The target is a DUF4242 domain-containing protein with the sequence MTTQPFFMVYLENEKTPAFIHTTLDSAENEAKRLARIYKKKAFVLCSIKSFEINEFTISDCRPESDLPF

The site spans a helix and the neighbouring loops and strand. The starting antibody Fv is VH: EVQLVQSGAEVKKPGESLKISCKGSGYDPRNSLIGWVRQMPGKGLEWMGIIHLYRSLTRYSPSFQGQVTISADKSITTAYLQWSSLKASDTAMYYCARHKSPYGLNYWGQGTLVTVSS VL: DIVMTQTPLSSPVTLGQPASISCRSSQSLEDSDGENLLSWLQQRPGQPPRLLIYDASNRFSGVPDRFSGSGAGTDFTLKISRVEAEDVGVYYCMQDLEVPYTFGGGTKVEIK

A model of the two together, with the target as the first chain:
Amino acid sequence: MTTQPFFMVYLENEKTPAFIHTTLDSAENEAKRLARIYKKKAFVLCSIKSFEINEFTISDCRPESDLPF
Amino acid sequence: EVQLVQSGAEVKKPGESLKISCKGSGYDPRNSLIGWVRQMPGKGLEWMGIIHLYRSLTRYSPSFQGQVTISADKSITTAYLQWSSLKASDTAMYYCARHKSPYGLNYWGQGTLVTVSS
Amino acid sequence: DIVMTQTPLSSPVTLGQPASISCRSSQSLEDSDGENLLSWLQQRPGQPPRLLIYDASNRFSGVPDRFSGSGAGTDFTLKISRVEAEDVGVYYCMQDLEVPYTFGGGTKVEIK
Repeated sequence: MTTQPFFMVYLENEKTPAFIHTTLDSAENEAKRLARIYKKKAFVLCSIKSFEINEFTISDCRPESDLPF
Repeated sequence: EVQLVQSGAEVKKPGESLKISCKGSGYDPRNSLIGWVRQMPGKGLEWMGIIHLYRSLTRYSPSFQGQVTISADKSITTAYLQWSSLKASDTAMYYCARHKSPYGLNYWGQGTLVTVSS
Repeated sequence: DIVMTQTPLSSPVTLGQPASISCRSSQSLEDSDGENLLSWLQQRPGQPPRLLIYDASNRFSGVPDRFSGSGAGTDFTLKISRVEAEDVGVYYCMQDLEVPYTFGGGTKVEIK
């Protein structure tokens, strides 16, 4: 299964983006709009790589079943 | 569905402060802007300014810069238009509208009538 | 600021006949991608404006196909192929190219 890229729009010197675009066209449209409105450079960001861990070491810390209660 | 619901009509006197609201639903505030438009009685439309709800960035029409304050509370998807000291000439209908590419001002609130009389 | 000029100011039309509204801008509304950032809005009596046409010629969702927009650069036209009673109201053009966004003065369409 191929992971689809996602896109975000960063407006220069402003708050980090929070909206995820699923297409390049949607991100480009937002970037152009924000650049026109705010007169700031807008970057289209694209996801490159992801990393995830598939295995965990599990430690069971539950109390023993014969607790005095 | 996209909806913009504005606060109710206001009757005020000159010199009073006022803050009116525009509550949105049905869209993501992280990728939406809200514009404010004035319509004086019997007149056309005047763009006042715009705010990005998430980024909290505004741009004003030069005609309204310093005359009003546009603000937002993104946690409730709400934009505000605010006067510190109303004038009789502020009597008008005020609309909010969502700005989104490629449509521009594609959904409009019902309007808030502000009446300022001495 | 981009000045938007609408003609006519008033357009009385016989029911079922066409109407045509002109909008001219003081400078080109064409963006770097060749799109003309011109919208048409309808304001029925007692109602807020609603979007009819965006990017000069694209109908917004739910807008009847009797409304059409055309034009480029500085010269734009809204046409209503057959005016219905519900089309009574004021029509505005708006440029969406640069802030401050500006509107035409409006054209009142009414049934005579």

The target helix presents basic Lys32, Arg33 and Arg36 beside Leu34, Ile37 and Tyr38, while Glu14 to Phe19 lie in a loop. Numbering is sequential along each chain and follows no antibody scheme. All structures and binding outcomes are computed predictions, untested by experiment.

## Candidate 1

Heavy-chain R55Y/K100L/S101A replaces an arginine that hydrogen-bonds to the target's Val9 backbone and touches Leu34, a lysine grazing target Arg33, and a serine against target Asn29. The candidate is predicted to bind better and becomes the running best. Tyr55 lies against target Leu11, Glu14 and Lys15, Ala101 meets Asn29 and Arg33, and Leu100 stays marginal. Broader packing may explain the gain, though no substitution is isolated.

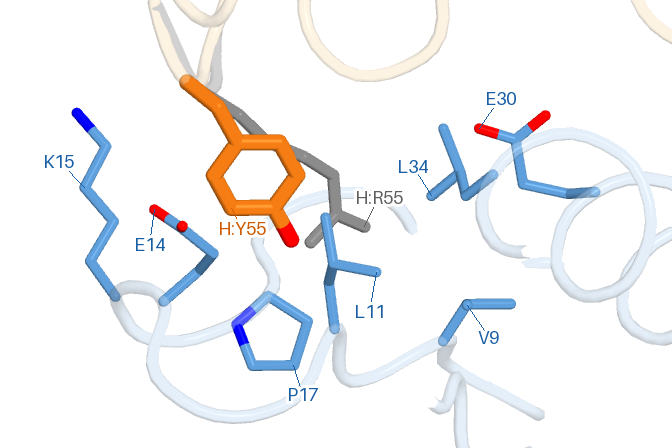
Heavy-chain R55Y near target Val9, Leu11, Glu14 and Lys15, with the old side chain gray, the new one orange and target residues blue. Here and below, any dashes link polar atoms that lie close in one sampled model; the text counts only contacts that most of the models share.

## Candidate 2

Heavy-chain L33F/L57W/L100D/A101Q alters Leu33, against target Ile37 and Tyr38, and Leu57, against Glu14 and Tyr38, plus two residues near target Arg33. Predicted affinity is far lower. No reliable binding mode emerges, so crowding around Tyr38 is only a possibility.

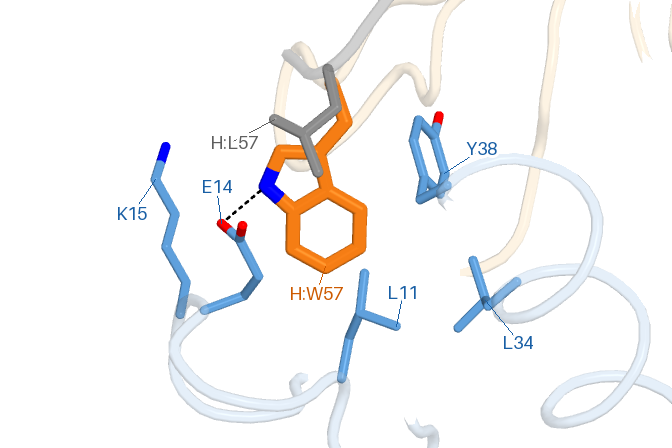
Heavy-chain L57W near target Glu14 and Tyr38.

## Candidate 3

Heavy-chain A101H enlarges the CDR-H3 residue resting on target Asn29 and Arg33. It is predicted to diminish binding. Histidine keeps both neighbours, but light-chain Leu37 loses contact with target Arg36, suggesting that the bulk disturbs the nearby fit.

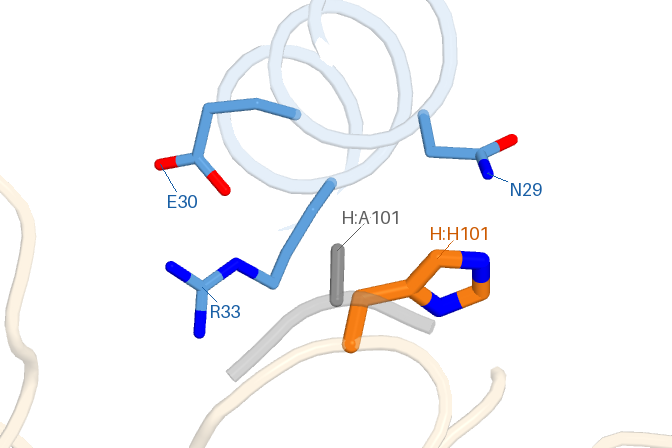
Heavy-chain A101H beside target Asn29, Glu30 and Arg33.

## Candidate 4

Heavy-chain D28L/R30W/L33I/Y55Q changes three CDR-H1 residues that together touch target Ala18, Phe19, Ile37 and Tyr38, plus the tyrosine against Leu11, Glu14 and Lys15. The set is predicted to be severely damaging. The complex cannot be modelled with confidence, leaving the cause unresolved.

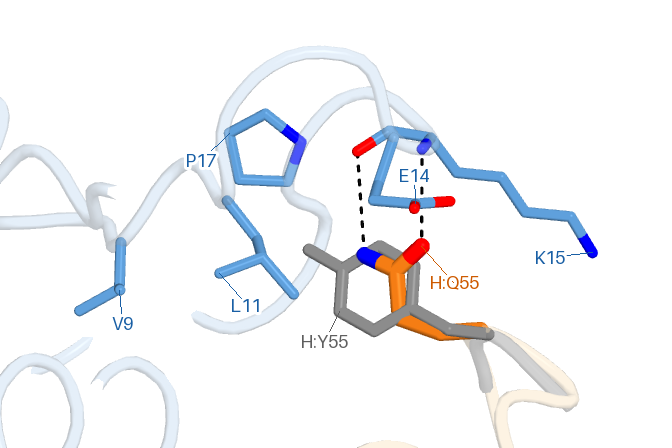
Heavy-chain Y55Q near target Leu11, Glu14 and Lys15.

## Candidate 5

Heavy-chain H52L replaces a CDR-H2 histidine that touches target Tyr38 and bonds to it through its own backbone. This candidate is predicted to bind worse. Leucine keeps those contacts and adds target Leu34, but heavy-chain Arg30 loses its hydrogen bond to target Ala18, and heavy-chain Tyr55 leaves target Leu11. The local gain apparently costs more elsewhere.

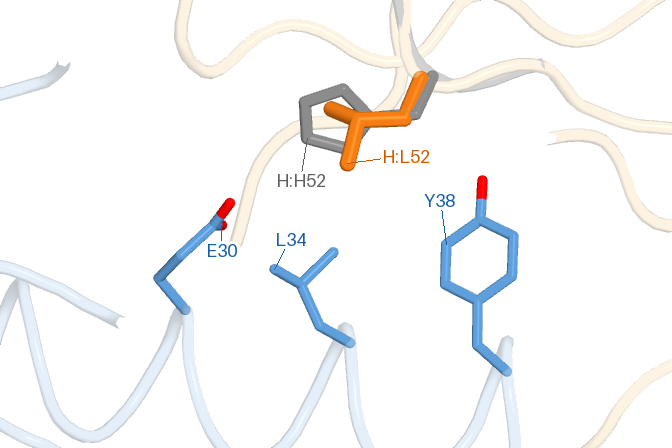
Heavy-chain H52L with target Leu34 and Tyr38.

## Candidate 6

Heavy-chain L33D puts an acid in CDR-H1 where leucine rests against target Ile37 and Tyr38. It is predicted to boost binding and is carried forward. Asp33 forms a salt bridge with target Arg33 and hydrogen-bonds to Tyr38 while still lying against it. A carboxylate probably satisfies polar groups that leucine could only cover.

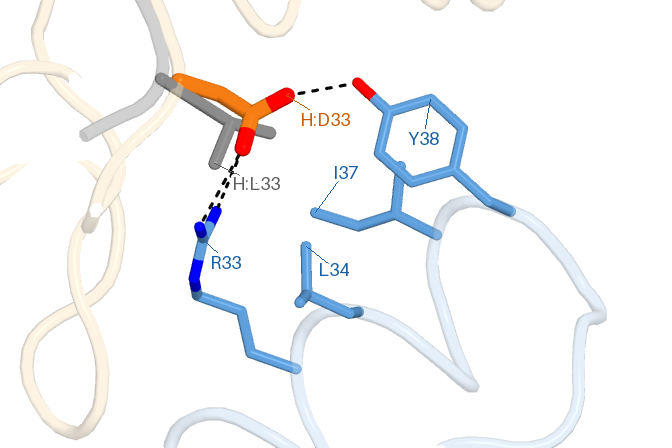
Heavy-chain L33D among target Arg33, Ile37 and Tyr38.

## Candidate 7

Heavy-chain L57I reshapes a residue that contacts target Glu14 and Tyr38, with a backbone hydrogen bond to the latter. Predicted affinity is about the same, and the running best keeps leucine. Isoleucine reproduces the contacts, consistent with its similar size and chemistry.

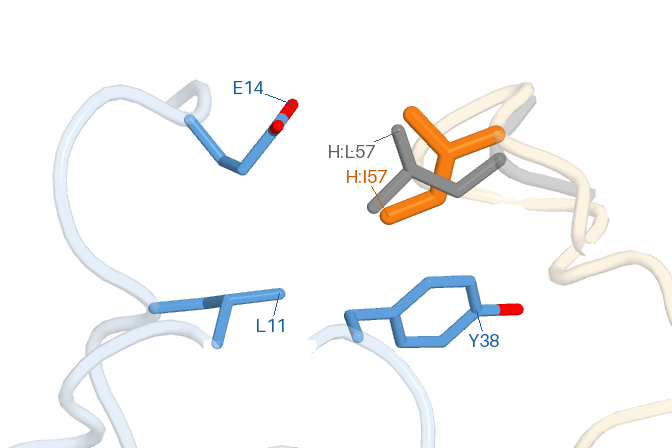
Heavy-chain L57I near target Leu11, Glu14 and Tyr38.

## Candidate 8

Heavy-chain D28E/N31W/Y54R/A101D changes two residues touching target Phe19, the tyrosine hydrogen-bonded to target Lys15 and Thr16, and the alanine against the helix. The candidate is predicted to bind far worse. There is no dependable model of its contacts, although arginine near target Lys15 could be repelled.

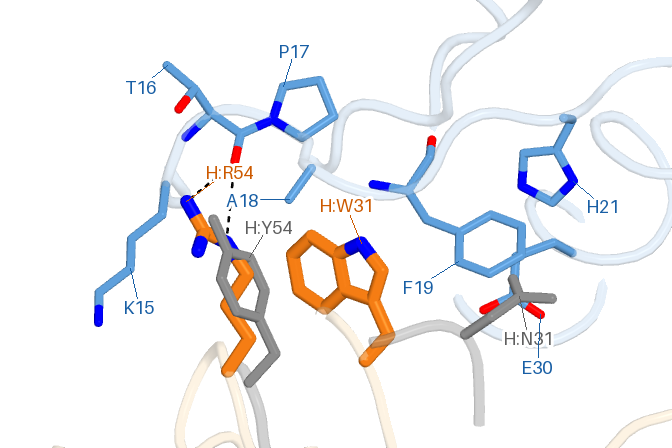
Heavy-chain Y54R and N31W with target Lys15, Thr16 and Phe19.

## Candidate 9

Heavy-chain R59W/P102L accompanies light-chain L37E. Arg59 touches target Ile37 and Tyr38 and bonds to the Ile37 backbone, Pro102 grazes target Asn29, and Leu37 meets target Arg36. Predicted affinity is lower. Trp59 keeps the packing without the hydrogen bond, while Leu102 and Glu37 make no lasting contact. Light-chain Asp31 switches its salt bridge from target Arg36 to Lys32. Weaker engagement of the helix end may be responsible.

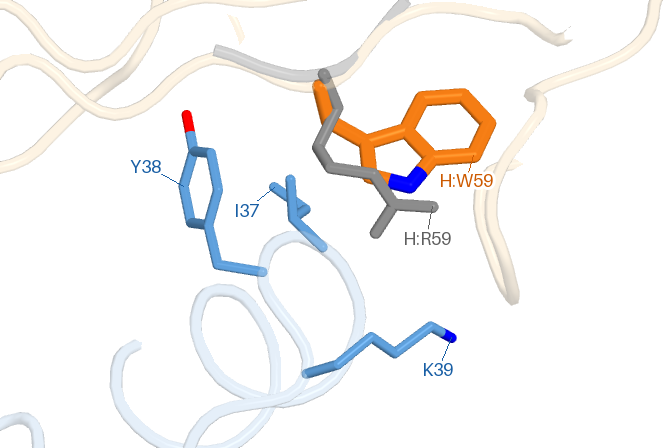
Heavy-chain R59W beside target Ile37, Tyr38 and Lys39.

## Candidate 10

Heavy-chain D28G/D33F/Y54T/T58I replaces the aspartate on target Phe19, the aspartate paired with target Arg33, the loop-binding tyrosine and a threonine skimming target Tyr38. It is predicted to diminish binding sharply. No trustworthy pose results, but phenylalanine cannot form the salt bridge, which plausibly contributes.

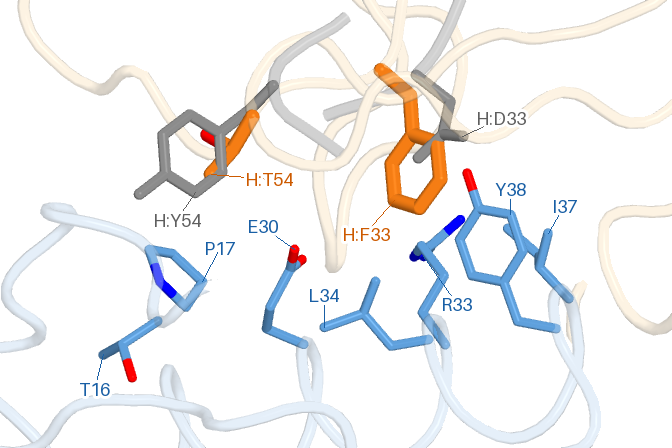
Heavy-chain D33F and Y54T with target Thr16, Arg33 and Tyr38.

## Candidate 11

Heavy-chain D28E/Y54I comes with light-chain D33S. The old residues respectively touch target Phe19, engage Lys15, Thr16 and Ala18, and form a salt bridge with Lys32. The combination is predicted to be highly damaging. Glu28 keeps its contact, but Ile54 only brushes target Lys15, and Ser33 offers Lys32 a hydrogen bond without the charge. Losing the loop hydrogen bonds and the ion pair together probably explains the drop.

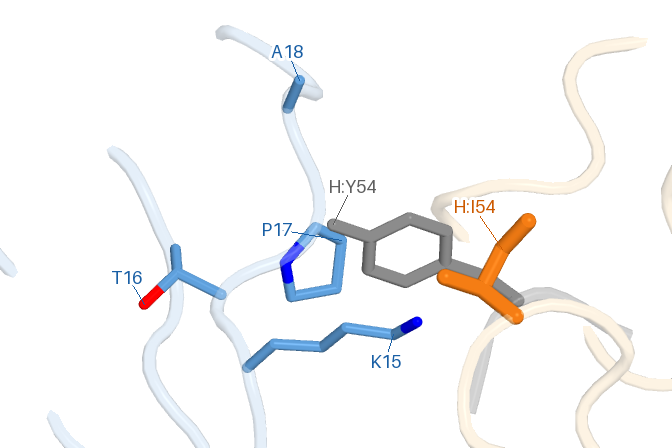
Heavy-chain Y54I along target Lys15 to Ala18.

## Candidate 12

Heavy-chain Y103E changes a CDR-H3 residue with no persistent target contact. It is predicted to be tolerated without gain and is not retained. Glutamate likewise finds no partner, which may explain the indifference.

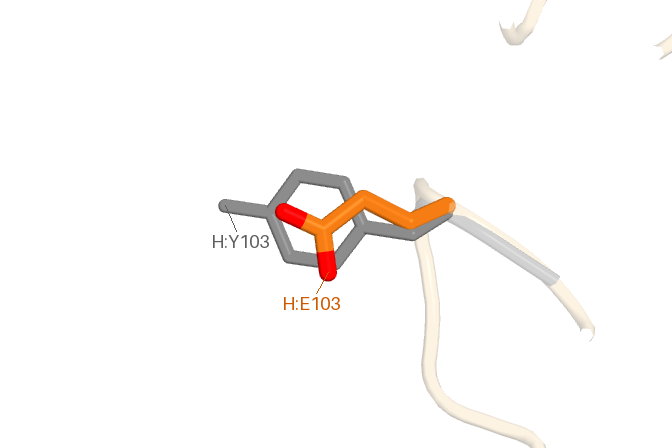
Heavy-chain Y103E, with no target residue close enough to draw.

## Candidate 13

Heavy-chain R30Y/A101L joins light-chain D33T/L37Q. On the target, Arg30 bonds to the Ala18 backbone, Ala101 touches Asn29 and Arg33, and the light-chain pair engages Lys32 and Arg36. Predicted affinity is much lower. Tyr30 rests on target Pro17, Leu101 additionally reaches Lys32, Gln37 hydrogen-bonds to Arg36, and Thr33 scarcely meets Lys32. Heavy-chain Tyr54 also loses its bond to target Lys15. The new contacts seem not to repay the lost salt bridge and loop bonds.

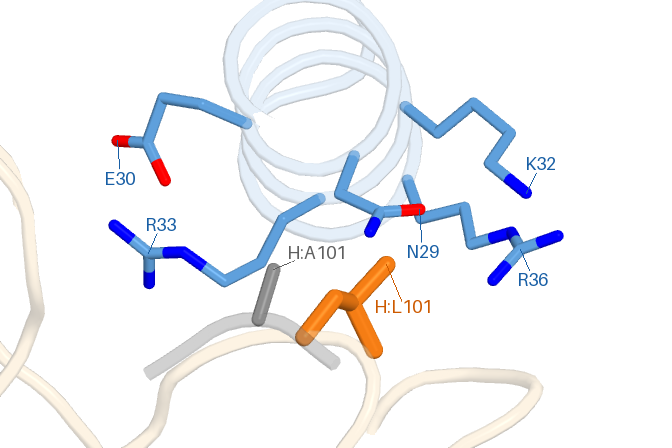
Heavy-chain A101L near target Asn29, Lys32 and Arg33.

## Candidate 14

Light-chain Y101F removes the hydroxyl from a CDR-L3 residue grazing target Ile37. Predicted binding is essentially unchanged, so tyrosine stays. Phenylalanine settles against Ile37, apparently too small a gain to matter.

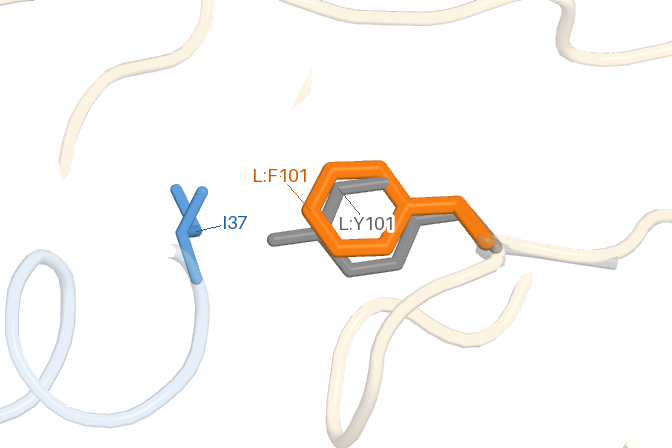
Light-chain Y101F beside target Ile37.

## Candidate 15

Heavy-chain L100T/N106D is combined with light-chain E35D/L97Y. Leu100 and Leu97 only brush target Arg33 and Arg36, respectively, and the others make no sustained contact. The set is predicted to be advantageous and becomes the running best. Light-chain Asp35 forms a salt bridge with target Lys32, while Tyr97 lies against Arg36 and bonds to it through its own backbone. The heavy-chain positions gain no contacts, so the light-chain pair offers a plausible but unisolated explanation.

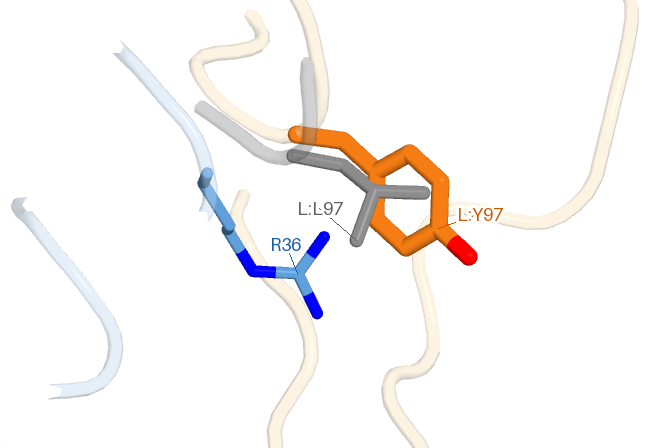
Light-chain L97Y beside target Arg36.

## Candidate 16

Light-chain N58T alters a CDR-L2 residue that does not steadily touch the target. It is predicted to be neutral and is not kept. Threonine also stays out of contact, presumably leaving the interface undisturbed.

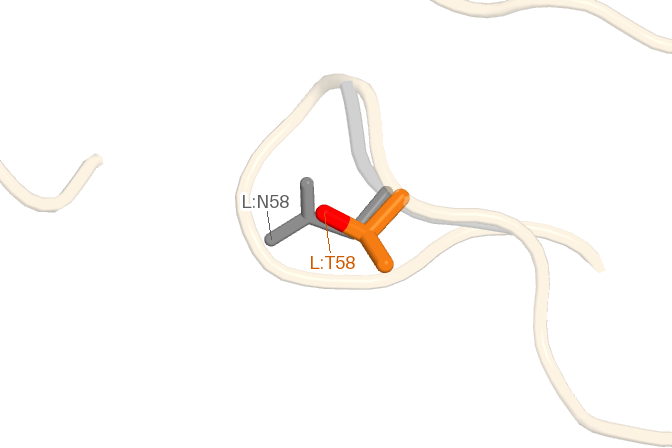
Light-chain N58T, with no target residue near enough to show.

## Final design and target preferences

Candidate 15 is the overall best and is predicted to bind far better than the start, with a confidently modelled interface. It carries heavy-chain L33D/R55Y/K100T/S101A/N106D and light-chain E35D/L97Y.

Its sequence is VH: EVQLVQSGAEVKKPGESLKISCKGSGYDPRNSDIGWVRQMPGKGLEWMGIIHLYYSLTRYSPSFQGQVTISADKSITTAYLQWSSLKASDTAMYYCARHTAPYGLDYWGQGTLVTVSS VL: DIVMTQTPLSSPVTLGQPASISCRSSQSLEDSDGDNLLSWLQQRPGQPPRLLIYDASNRFSGVPDRFSGSGAGTDFTLKISRVEAEDVGVYYCMQDYEVPYTFGGGTKVEIK

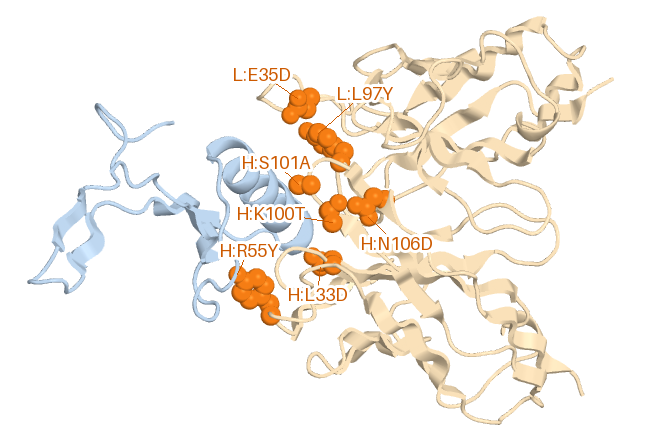
The final complex, with the target pale blue, the binder pale orange and side chains that differ from the start as orange spheres.

The predictions favor acids facing the target's basic helix: heavy-chain Asp33 for Arg33, light-chain Asp31 for Arg36, and light-chain Asp33 and Asp35 for Lys32. Only heavy-chain Asp33 has its benefit isolated. Packing surrounds these pairs, with light-chain Leu37 and Tyr97 on target Arg36, and heavy-chain Ile50 and light-chain Val99 on target Ile37. Around target Tyr38, the favored heavy-chain residues are histidine at 52, leucine or isoleucine at 57, and a hydrogen-bonding arginine at 59.

Along the target loop, the favored designs have heavy-chain Arg30 and Tyr54 bonding to the backbone, with aromatic Tyr55 alongside. Heavy-chain position 101 appears best kept small. The predictions disfavor leucine at heavy-chain 52, and combinations that give up loop hydrogen bonds or helix salt bridges, even when they add contacts elsewhere.